# Antibody Fv designs against a DUF4926 domain-containing protein from Cyanobacteriota

Target sequence: MIKPELFDLVELLINLPEAKQFVGSQGTIVECFDNGKYEVEFSNEEGETIALCTLSEKEFIVVWQAKTKTWLSVSERL

Starting Fv, with VH and VL each numbered sequentially: VH: EVQLVESGGGLVQPGGSLRLSCAASGFRFRTETMHWVRQAPGQGLEWVAYIKVVDGTTSYADSVKGRFTISADTSKNTAYLQMNSLRAEDTAVYYCARTKQYGPNPALFNLFRYWGQGTLVTVSS VL: DIQMTQSPSSLSASVGDRVTITCRASQSIGNYLAWYQQKPGKAPKLLIYSASSLRSGVPSRFSGSRSGTDFTLTISSLQPEDFATYYCQQYNYNYGTYTFGQGTKVEIK

The two are predicted to dock like this:
Amino acid sequence: MIKPELFDLVELLINLPEAKQFVGSQGTIVECFDNGKYEVEFSNEEGETIALCTLSEKEFIVVWQAKTKTWLSVSERL
Amino acid sequence: EVQLVESGGGLVQPGGSLRLSCAASGFRFRTETMHWVRQAPGQGLEWVAYIKVVDGTTSYADSVKGRFTISADTSKNTAYLQMNSLRAEDTAVYYCARTKQYGPNPALFNLFRYWGQGTLVTVSS
Amino acid sequence: DIQMTQSPSSLSASVGDRVTITCRASQSIGNYLAWYQQKPGKAPKLLIYSASSLRSGVPSRFSGSRSGTDFTLTISSLQPEDFATYYCQQYNYNYGTYTFGQGTKVEIK
């Protein structure tokens, strides 16, 4: 299990209908909180922020790791 | 919507100083990279500087190194360009722009999708 | 520093003409090349990024291509609103700087 870090790209495992984001939506971690929660920014293709959501680690998976600049395989995500 | 509003331009004598401001809204300022790009009258575009707001990392064009300082204030969502030892060749419209320099696809976001309206700096004796 | 050499510096064309503008990078920049349109008194507008990707809302008559370090902007059928100055720009993250070509002014014939 990869520990989420600032600027990692993540993929939702849940629906967030109030934010109009759904399972499979990808966002970027923009804040890591001490309580084990993360602020995730969802942007359009123009880089505008369309949603900011506070999520726990079990509500998403890391798909791209910022510090290594690598996409993660299925086994690395789990 | 993304908005970038420059201010602080004006007439200044050679050797003088001026501080430009870029007020930003419509995006998360702390995680962005803010830029200044200038255009002398009748001339092309020249990139001047950037600052990565999150950690304060800066980069400058050789033409301004040692004379200009870019900074950012997250409490005001504002980037600044402090211009010292101004020369006639610094006369230009100064544009503010922003990029997102993080993410798996830098080709998609690490470029100037949004520009301010520009502020004119005239350096003349 | 990465130098971007843009040509021609100006051209005259008529509505309906096919227009081609080229830009050469002094070293490899990958696909990190953008094209901007600028009208007098206005800020530049992004047209094309990643060498060939059209920004949303840009007319399909605009296209970009790459061959090594040579980049081309093409307007397939020039329209009255296309008379402007065009700039290429390298934005390869790994170089830590940004460089524009000197511009190409497209004028009405």
């Amino acid at each position: 299990m990869i520990k989420p870090e600032l600027f990692d790209l993540v993929e939702l495992l849940i629906n967030l209908p109030e934010a109009k984001q759904f399972v499979g939506s990808q966002g970027t971690i923009v804040e890591c909180f001490d309580n084990g929660k993360y602020e995730v920014e969802f942007s359009n293709e123009e880089g505008e922020t369309i949603a900011l959501c506070t999520l726990s680690e079990k509500e998403f998976i890391v798909v791209w790791q910022a510090k290594t600049k690598t996409w993660l395989s299925v086994s690395e995500r789990l | 919507e993304v908005q970038l509003v420059e201010s602080g331009g004006g007439l200044v004598q050679p050797g003088g100083s001026l501080r430009l401001s870029c007020a930003a809204s419509g995006f998360r300022f702390r995680t962005e990279t803010m830029h200044w790009v200038r255009q002398a009258p009748g001339q092309g575009l020249e990139w001047v500087a950037y600052i990565k707001v999150v950690d304060g990392t800066t980069s400058y064009a050789d033409s301004v190194k040692g004379r200009f300082t870019i900074s950012a204030d997250t409490s005001k969502n504002t980037a600044y360009l402090q211009m010292n030892s101004l020369r006639a060749e610094d006369t230009a419209v100064y544009y503010c722009a922003r990029t997102k320099q993080y993410g798996p696809n830098p080709a998609l976001f690490n470029l100037f999708r949004y520009w301010g309206q520009g502020t004119l700096v005239t350096v003349s004796s | 520093d990465i130098q971007m050499t843009q040509s021609p510096s100006s051209l005259s064309a008529s509505v309906g003409d096919r227009v081609t503008i080229t830009c050469r990078a002094s070293q490899s920049i990958g696909n990190y090349l953008a094209w901007y349109q600028q009208k007098p008194g206005k800020a530049p507008k992004l047209l094309i990024y990643s060498a060939s990707s059209l920004r949303s809302g840009v007319p399909s008559r605009f296209s970009g291509s790459r061959s090594g370090t040579d980049f081309t902007l093409t307007i397939s059928s020039l329209q009255p609103e296309d008379f402007a100055t065009y700039y290429c720009q390298q934005y390869n993250y790994n170089y830590g700087t940004y460089t524009f070509g000197q511009g190409t002014k497209v004028e009405i014939k």

All structures and binding outcomes here were predicted by computation rather than measured.

## Mutant 1: VH P104→W

The swap VH P104→W seemed to hurt predicted binding. In CDR-H3, the proline had rested against target L9, W64 and W71, whereas the tryptophan reached only L9 and the pose shifted. The bulky ring may not have fitted this hydrophobic patch with the rest of the Fv unchanged.

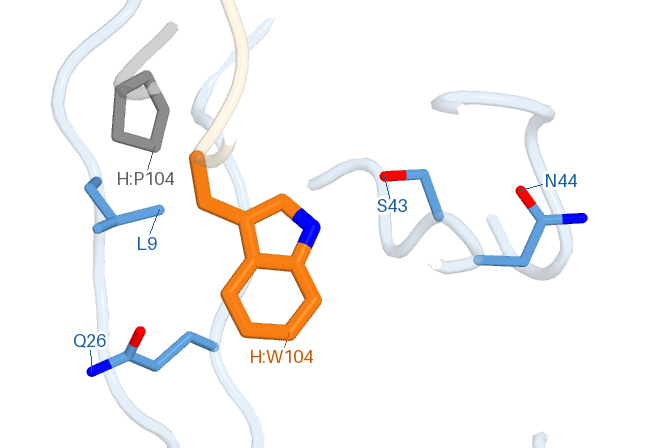
VH P104→W near target L9, Q26, S43 and N44, with the old binder laid onto the new pose, the old side chain gray, the new one orange and target residues blue. Throughout, dashed lines are the polar contacts of just the one model drawn; only those that persist from model to model count as bonds in the text.

## Mutant 2: VH L108→I

The predicted outcome for VH L108→I, compared with the parent sequence, was a wash. Neither isomer made lasting contact with the target from this CDR-H3 position, which probably explains why the change in branching mattered little. The starting Fv remained the parent sequence.

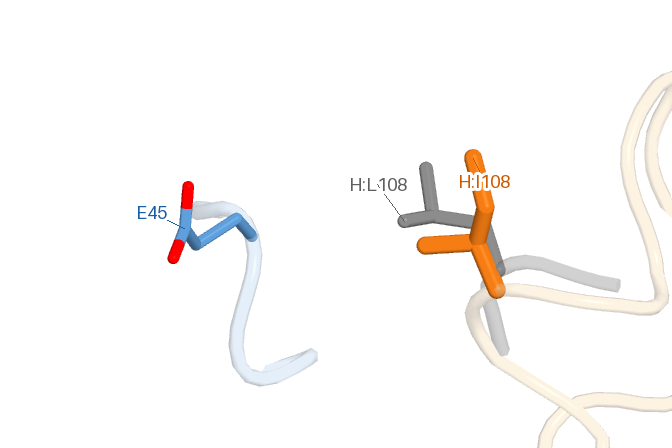
VH L108→I, shown with target E45.

## Mutant 3: VH R28→H, Y102→L, P104→L and R113→H

In terms of modelled binding, combining VH R28→H, Y102→L, P104→L and R113→H was a step backward. Histidine is short and mostly neutral, and the salt bridges from VH R28 to target E31 and E39 and from VH R113 to target E46 disappeared. VH L102 lost the tyrosine's contact with target F7, and VH L104 only grazed target F7 and W64. Both charge pairing and hydrophobic contact suffered, so no single swap could be blamed.

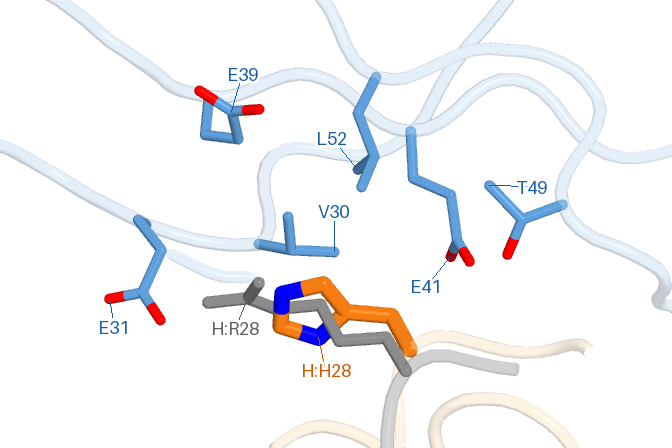
VH R28→H among target V30, E31, E39 and L52.

## Mutant 4: VH T31→I, VH F109→P and VL N94→Y

Here VH T31→I, VH F109→P and VL N94→Y together lowered predicted binding. VH I31 touched target F7 and V30 just as threonine had, and VL position 94 stayed clear of the target. VH F109 had lain along the target loop at E45, E46 and G47, which proline did not engage. Losing that broad ring was a plausible cause, though it was not tested alone.

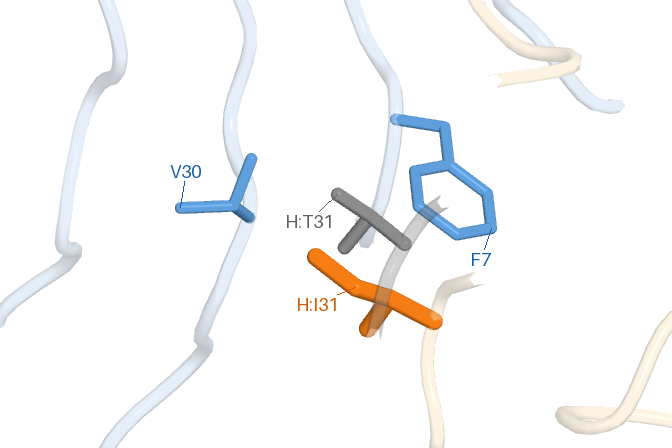
VH T31→I beside target F7 and V30.

## Mutant 5: VH R28→E

The VH R28→E change seemed to hurt badly in the prediction. This CDR-H1 arginine had leaned on target V30 and paired with target E31 and E39; with glutamate, the complex could not be modelled reliably. Placing a negative charge beside those carboxylates probably turned attraction into repulsion.

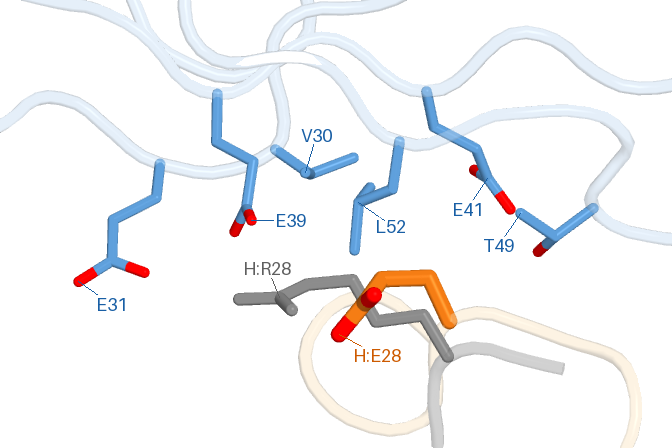
VH R28→E with target V30, E31 and E39.

## Mutant 6: VH R30→L, R113→N and Y114→F with VL Y93→I

Predicted affinity after VH R30→L, R113→N and Y114→F with VL Y93→I was reduced. No dependable pose emerged, so only the old contacts offered clues. VH R30 and R113 had formed salt bridges with target E31 and E46 respectively, and VH Y114 had hydrogen-bonded to target E48, while VL Y93 only brushed target K69. Removing the charges and the hydroxyl likely left those glutamates short of partners.

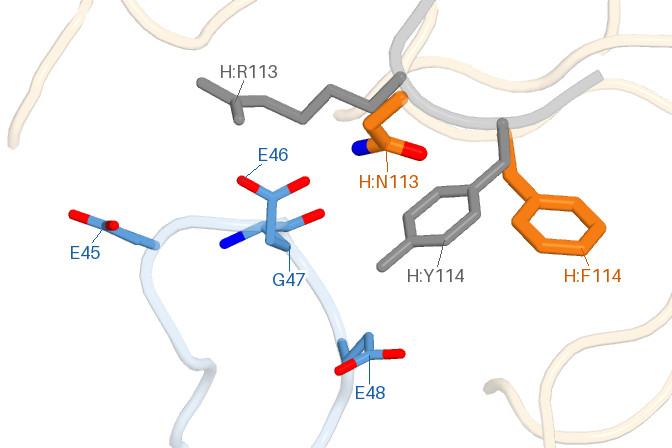
VH R113→N and Y114→F near target E45 to E48, with the mutant laid onto the earlier design's pose.

## Mutant 7: VH P104→W, VH L108→I and VL R55→L

The combination of VH P104→W, VH L108→I and VL R55→L seemed to help predicted binding greatly, and it became the parent sequence. This time VH W104 met target L9 and W64 and hydrogen-bonded to target T28. VH I108 settled against target E46 and G47. In CDR-L2, VL L55 still touched target E46 but gave up the arginine's salt bridge, while VH R113 gained one with target E48.

Alone, the tryptophan had been unfavorable and the isoleucine neutral, and the VL swap was never isolated. One reading is that the swaps together let CDR-H3 sit in a way that accommodated the large ring.

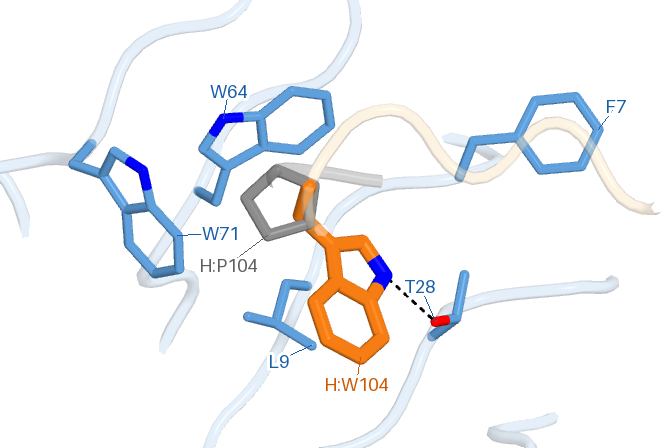
VH P104→W with target L9, T28, W64 and W71.

## Mutant 8: VH G103→Y

The predicted outcome for VH G103→Y, set against the new parent sequence, was a gain. Glycine had scarcely reached target W64, whereas tyrosine rested against it. Adding a side chain at this point in CDR-H3 probably covered more of the exposed indole. The swap was carried forward.

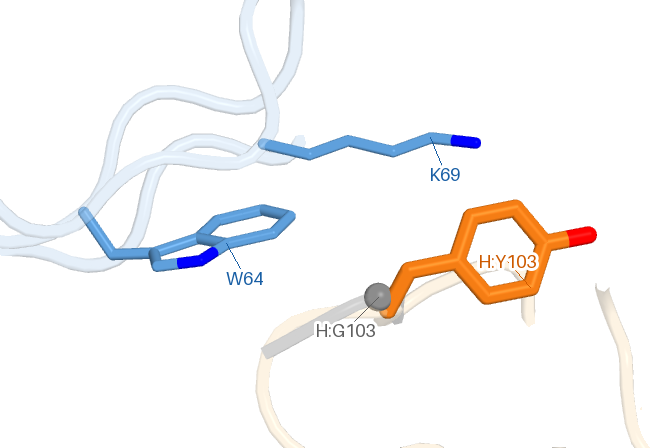
VH G103→Y near target W64 and K69.

## Mutant 9: VH R28→K, T31→I, E32→D and L111→I

In terms of modelled binding, the set VH R28→K, T31→I, E32→D and L111→I was an improvement, and it became the parent sequence. VH K28 kept the positive charge and paired with target E31 and E39, where the arginine had by then held only E31. VH I31 added target L6 to its contacts with F7 and V30, as suits a more hydrophobic side chain. VH positions 32 and 111 made no stable target contact before or after.

VH Y103 also came to lie against target F7 and T28 and hydrogen-bonded to target E41, while VH Y102 left target T28 and V30. The credit could not be divided among the swaps.

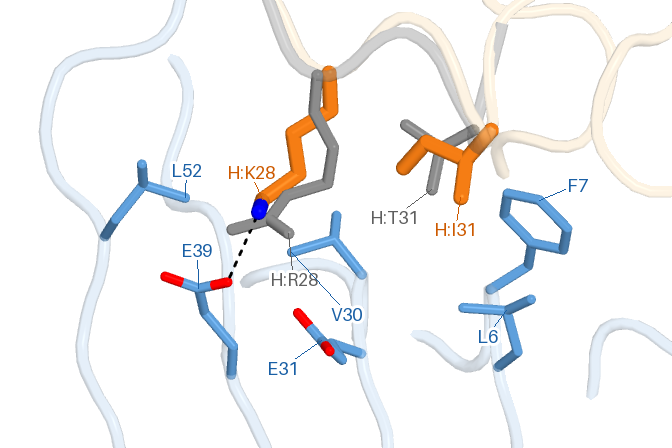
VH R28→K and T31→I with target L6, F7, V30, E31 and E39.

## Mutant 10: VH R113→Y

Here VH R113→Y sharply lowered predicted binding. The arginine had formed salt bridges with target E46 and E48. Tyrosine still touched and hydrogen-bonded to target E48, but a neutral hydroxyl was evidently a poor substitute for a positive charge at this acidic loop.

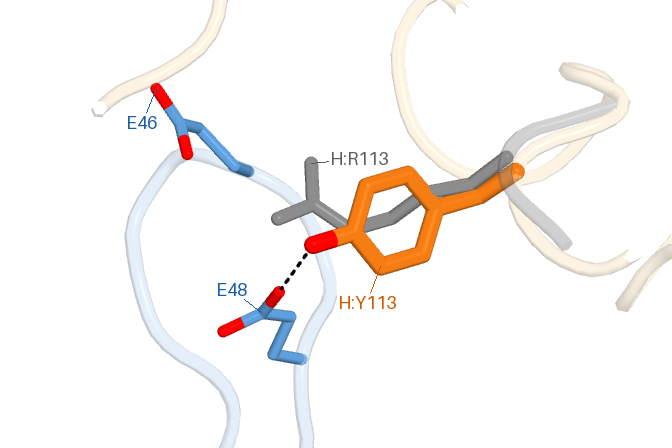
VH R113→Y beside target E46 and E48.

## Mutant 11: VH Y103→N and R113→E with VL L55→M and Y93→I

Changing VH Y103→N and R113→E along with VL L55→M and Y93→I seemed to hurt predicted binding severely. VH E113 replaced the salt bridges with a negative charge close to target E48. VH N103 traded the tyrosine's contacts at target F7, T28 and E41 for W64. VL M55 hardly reached target E46, and VL I93 lost a marginal contact with target K69. Given mutant 10, the charge reversal was the likeliest contributor.

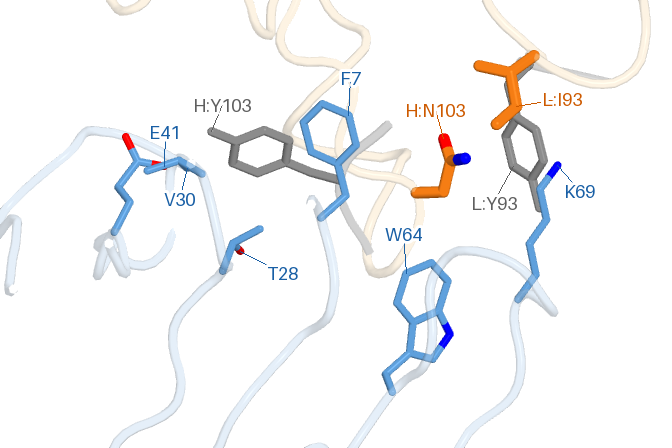
VH Y103→N and VL Y93→I with target F7, T28, E41, W64 and K69.

## Mutant 12: VH V54→Y, Y102→W, W104→R and I108→L

Predicted affinity after VH V54→Y, Y102→W, W104→R and I108→L was greatly reduced. In CDR-H2, VH Y54 reached target L6 as well as F7, but VH W102 lost F7 and VH L108 lost target G47. VH W104, by then nestled against target L9, W64 and W71, gave way to an arginine that touched only L9. A charged side chain probably suited that hydrophobic patch poorly, although the other swaps may have shared the cost.

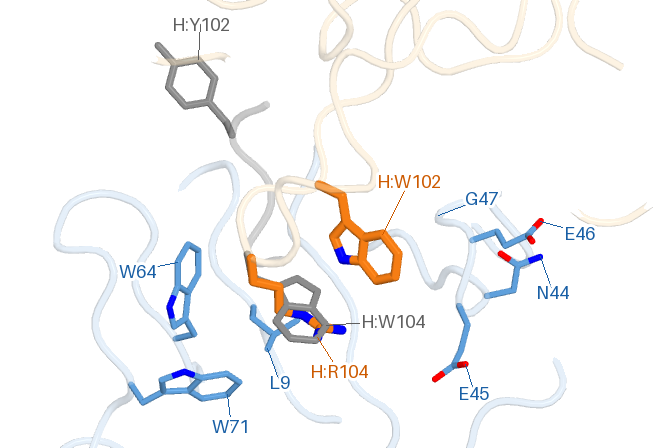
VH W104→R and Y102→W with target L9, W64, W71 and N44 to G47.

## Mutant 13: VH I31→L

The swap VH I31→L seemed to hurt predicted binding. Both isomers touched target L6, F7 and V30, so the residue's own contacts did not explain the result. Elsewhere, VH K28 left target V30, VH Y103 left target F7 and VH K100 lost its hydrogen bond to target T49, while other contacts formed. Leucine's different branching may have nudged the surrounding loops.

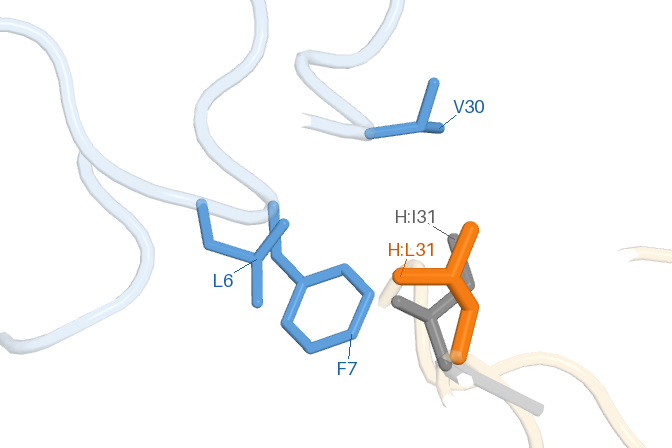
VH I31→L against target L6, F7 and V30.

## Mutant 14: VH K28→R, Y103→F and I108→A with VL L55→K

The predicted outcome for VH K28→R, Y103→F and I108→A with VL L55→K was a loss relative to the parent sequence. VH R28 reproduced the lysine's contacts. VH F103, lacking the hydroxyl that had bonded to target E41, lay against target W64 instead. VH A108 gave up target E46 and G47 and only skimmed E45, and VL K55 formed no salt bridge with target E46, hardly reaching it. Looser contact with that loop may have contributed.

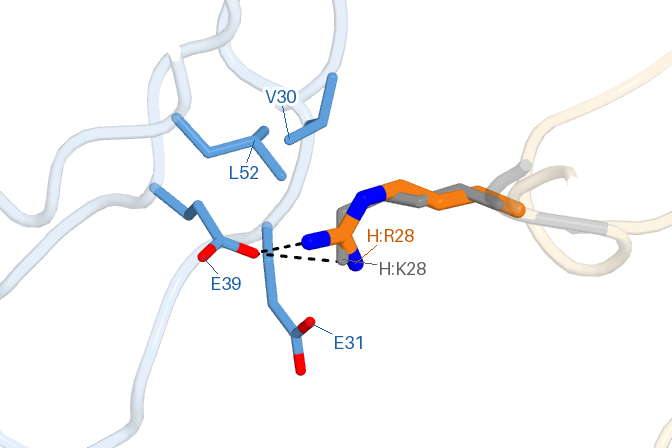
VH K28→R with target V30, E31, E39 and L52.

## Mutant 15: VH I31→D, VH F109→L and VL L54→F

In terms of modelled binding, VH I31→D with VH F109→L and VL L54→F was a large step backward. The mutant could not be placed on the target with confidence. Aspartate would have put a charge against hydrophobic target L6, F7 and V30, and leucine removed the ring that had covered target S43 and G47. Either could have been costly, whereas VL L54 had been only at the fringe of target E46.

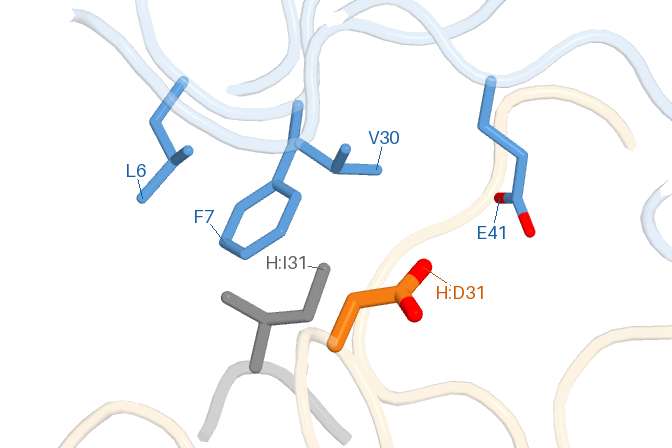
VH I31→D near target L6, F7, V30 and E41.

## Mutant 16: VH I31→L, K100→S and F109→Y with VL Y49→L

Here VH I31→L, K100→S and F109→Y with VL Y49→L lowered predicted binding steeply. The short, neutral VH S100 lost the lysine's salt bridge to target E41 and its hydrogen bond to target T49. VH L31 slipped off target L6, VH Y109 kept target G47 but not S43, and framework residue VL L49 lost the tyrosine's contact with target E46. The larger drop than in mutant 13 suggested that the added swaps cost something too, perhaps chiefly through the missing charge.

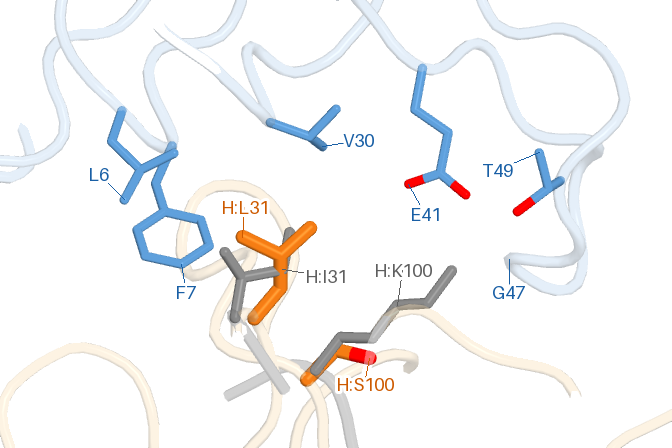
VH I31→L and K100→S with target L6, F7, V30, E41 and T49.

## Mutant 17: VH Y103→E

The VH Y103→E change seemed to do little to predicted binding, and it was not kept. Glutamate gave up the tyrosine's contacts with target F7, T28 and E41, but lay against target W64 and formed a salt bridge with target K69. Meanwhile VH Q101 picked up target F7 and VH Y102 picked up T28. These gains apparently balanced the losses, so an aromatic ring was not essential here.

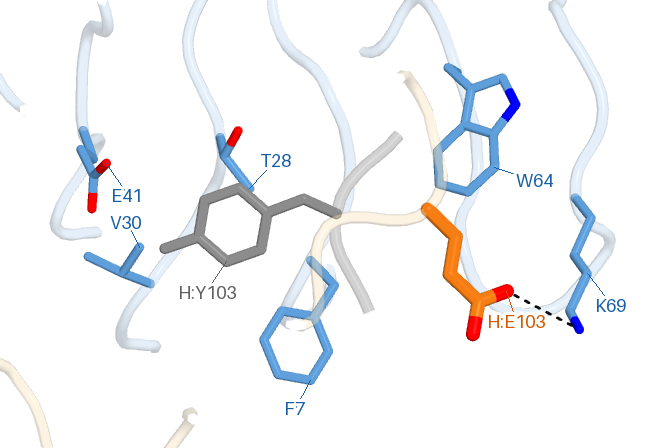
VH Y103→E with target F7, T28, E41, W64 and K69.

## What the predictions favored

The best design was mutant 9, predicted to bind far better than the starting Fv, with a confidently modelled interface. It carried VH R28→K, T31→I, E32→D, G103→Y, P104→W, L108→I and L111→I, plus VL R55→L.

Final sequence: VH: EVQLVESGGGLVQPGGSLRLSCAASGFKFRIDTMHWVRQAPGQGLEWVAYIKVVDGTTSYADSVKGRFTISADTSKNTAYLQMNSLRAEDTAVYYCARTKQYYWNPAIFNIFRYWGQGTLVTVSS VL: DIQMTQSPSSLSASVGDRVTITCRASQSIGNYLAWYQQKPGKAPKLLIYSASSLLSGVPSRFSGSRSGTDFTLTISSLQPEDFATYYCQQYNYNYGTYTFGQGTKVEIK

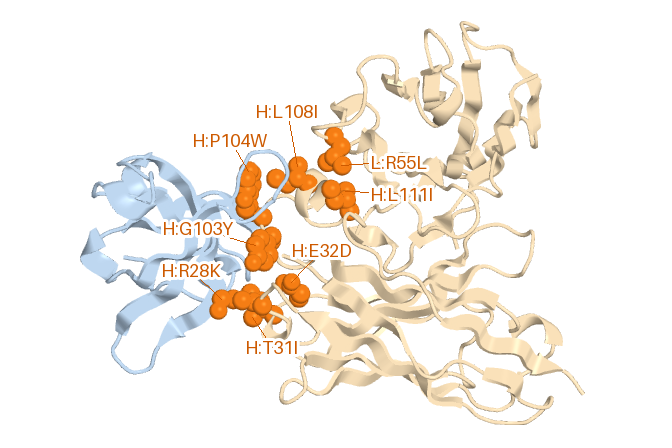
The whole final complex, with the target pale blue, the binder pale orange and side chains that differ from the start as orange spheres.

The predictions favored positive charges facing the target's glutamates: lysine or arginine at VH 28 for E31 and E39, VH K100 for E41, and VH R113 for E46 and E48, with VH Y114 also bonding to E48. Single swaps supported this at VH 28 and 113, while the evidence at VH 100 came from a combination.

Between those charges, they favored shape-matched hydrophobic side chains. VH I31 covered target L6, F7 and V30, with VH V54 and Y102 also on F7. VH W104 covered target L9, W64 and W71, but was favorable only alongside VH I108 and VL L55. Those two residues, with VH F109 and VL Y49, held the stretch from target S43 to G47. At VH 103, tyrosine beat glycine, and glutamate did about as well as tyrosine with target K69 in reach.

The clearest things to avoid were an acid at VH 28, loss of the charge at VH 113, and leucine in place of isoleucine at VH 31. Charged residues at VH 31 or 104 and replacements for VH F109 also looked unfavorable, though they appeared only in combinations.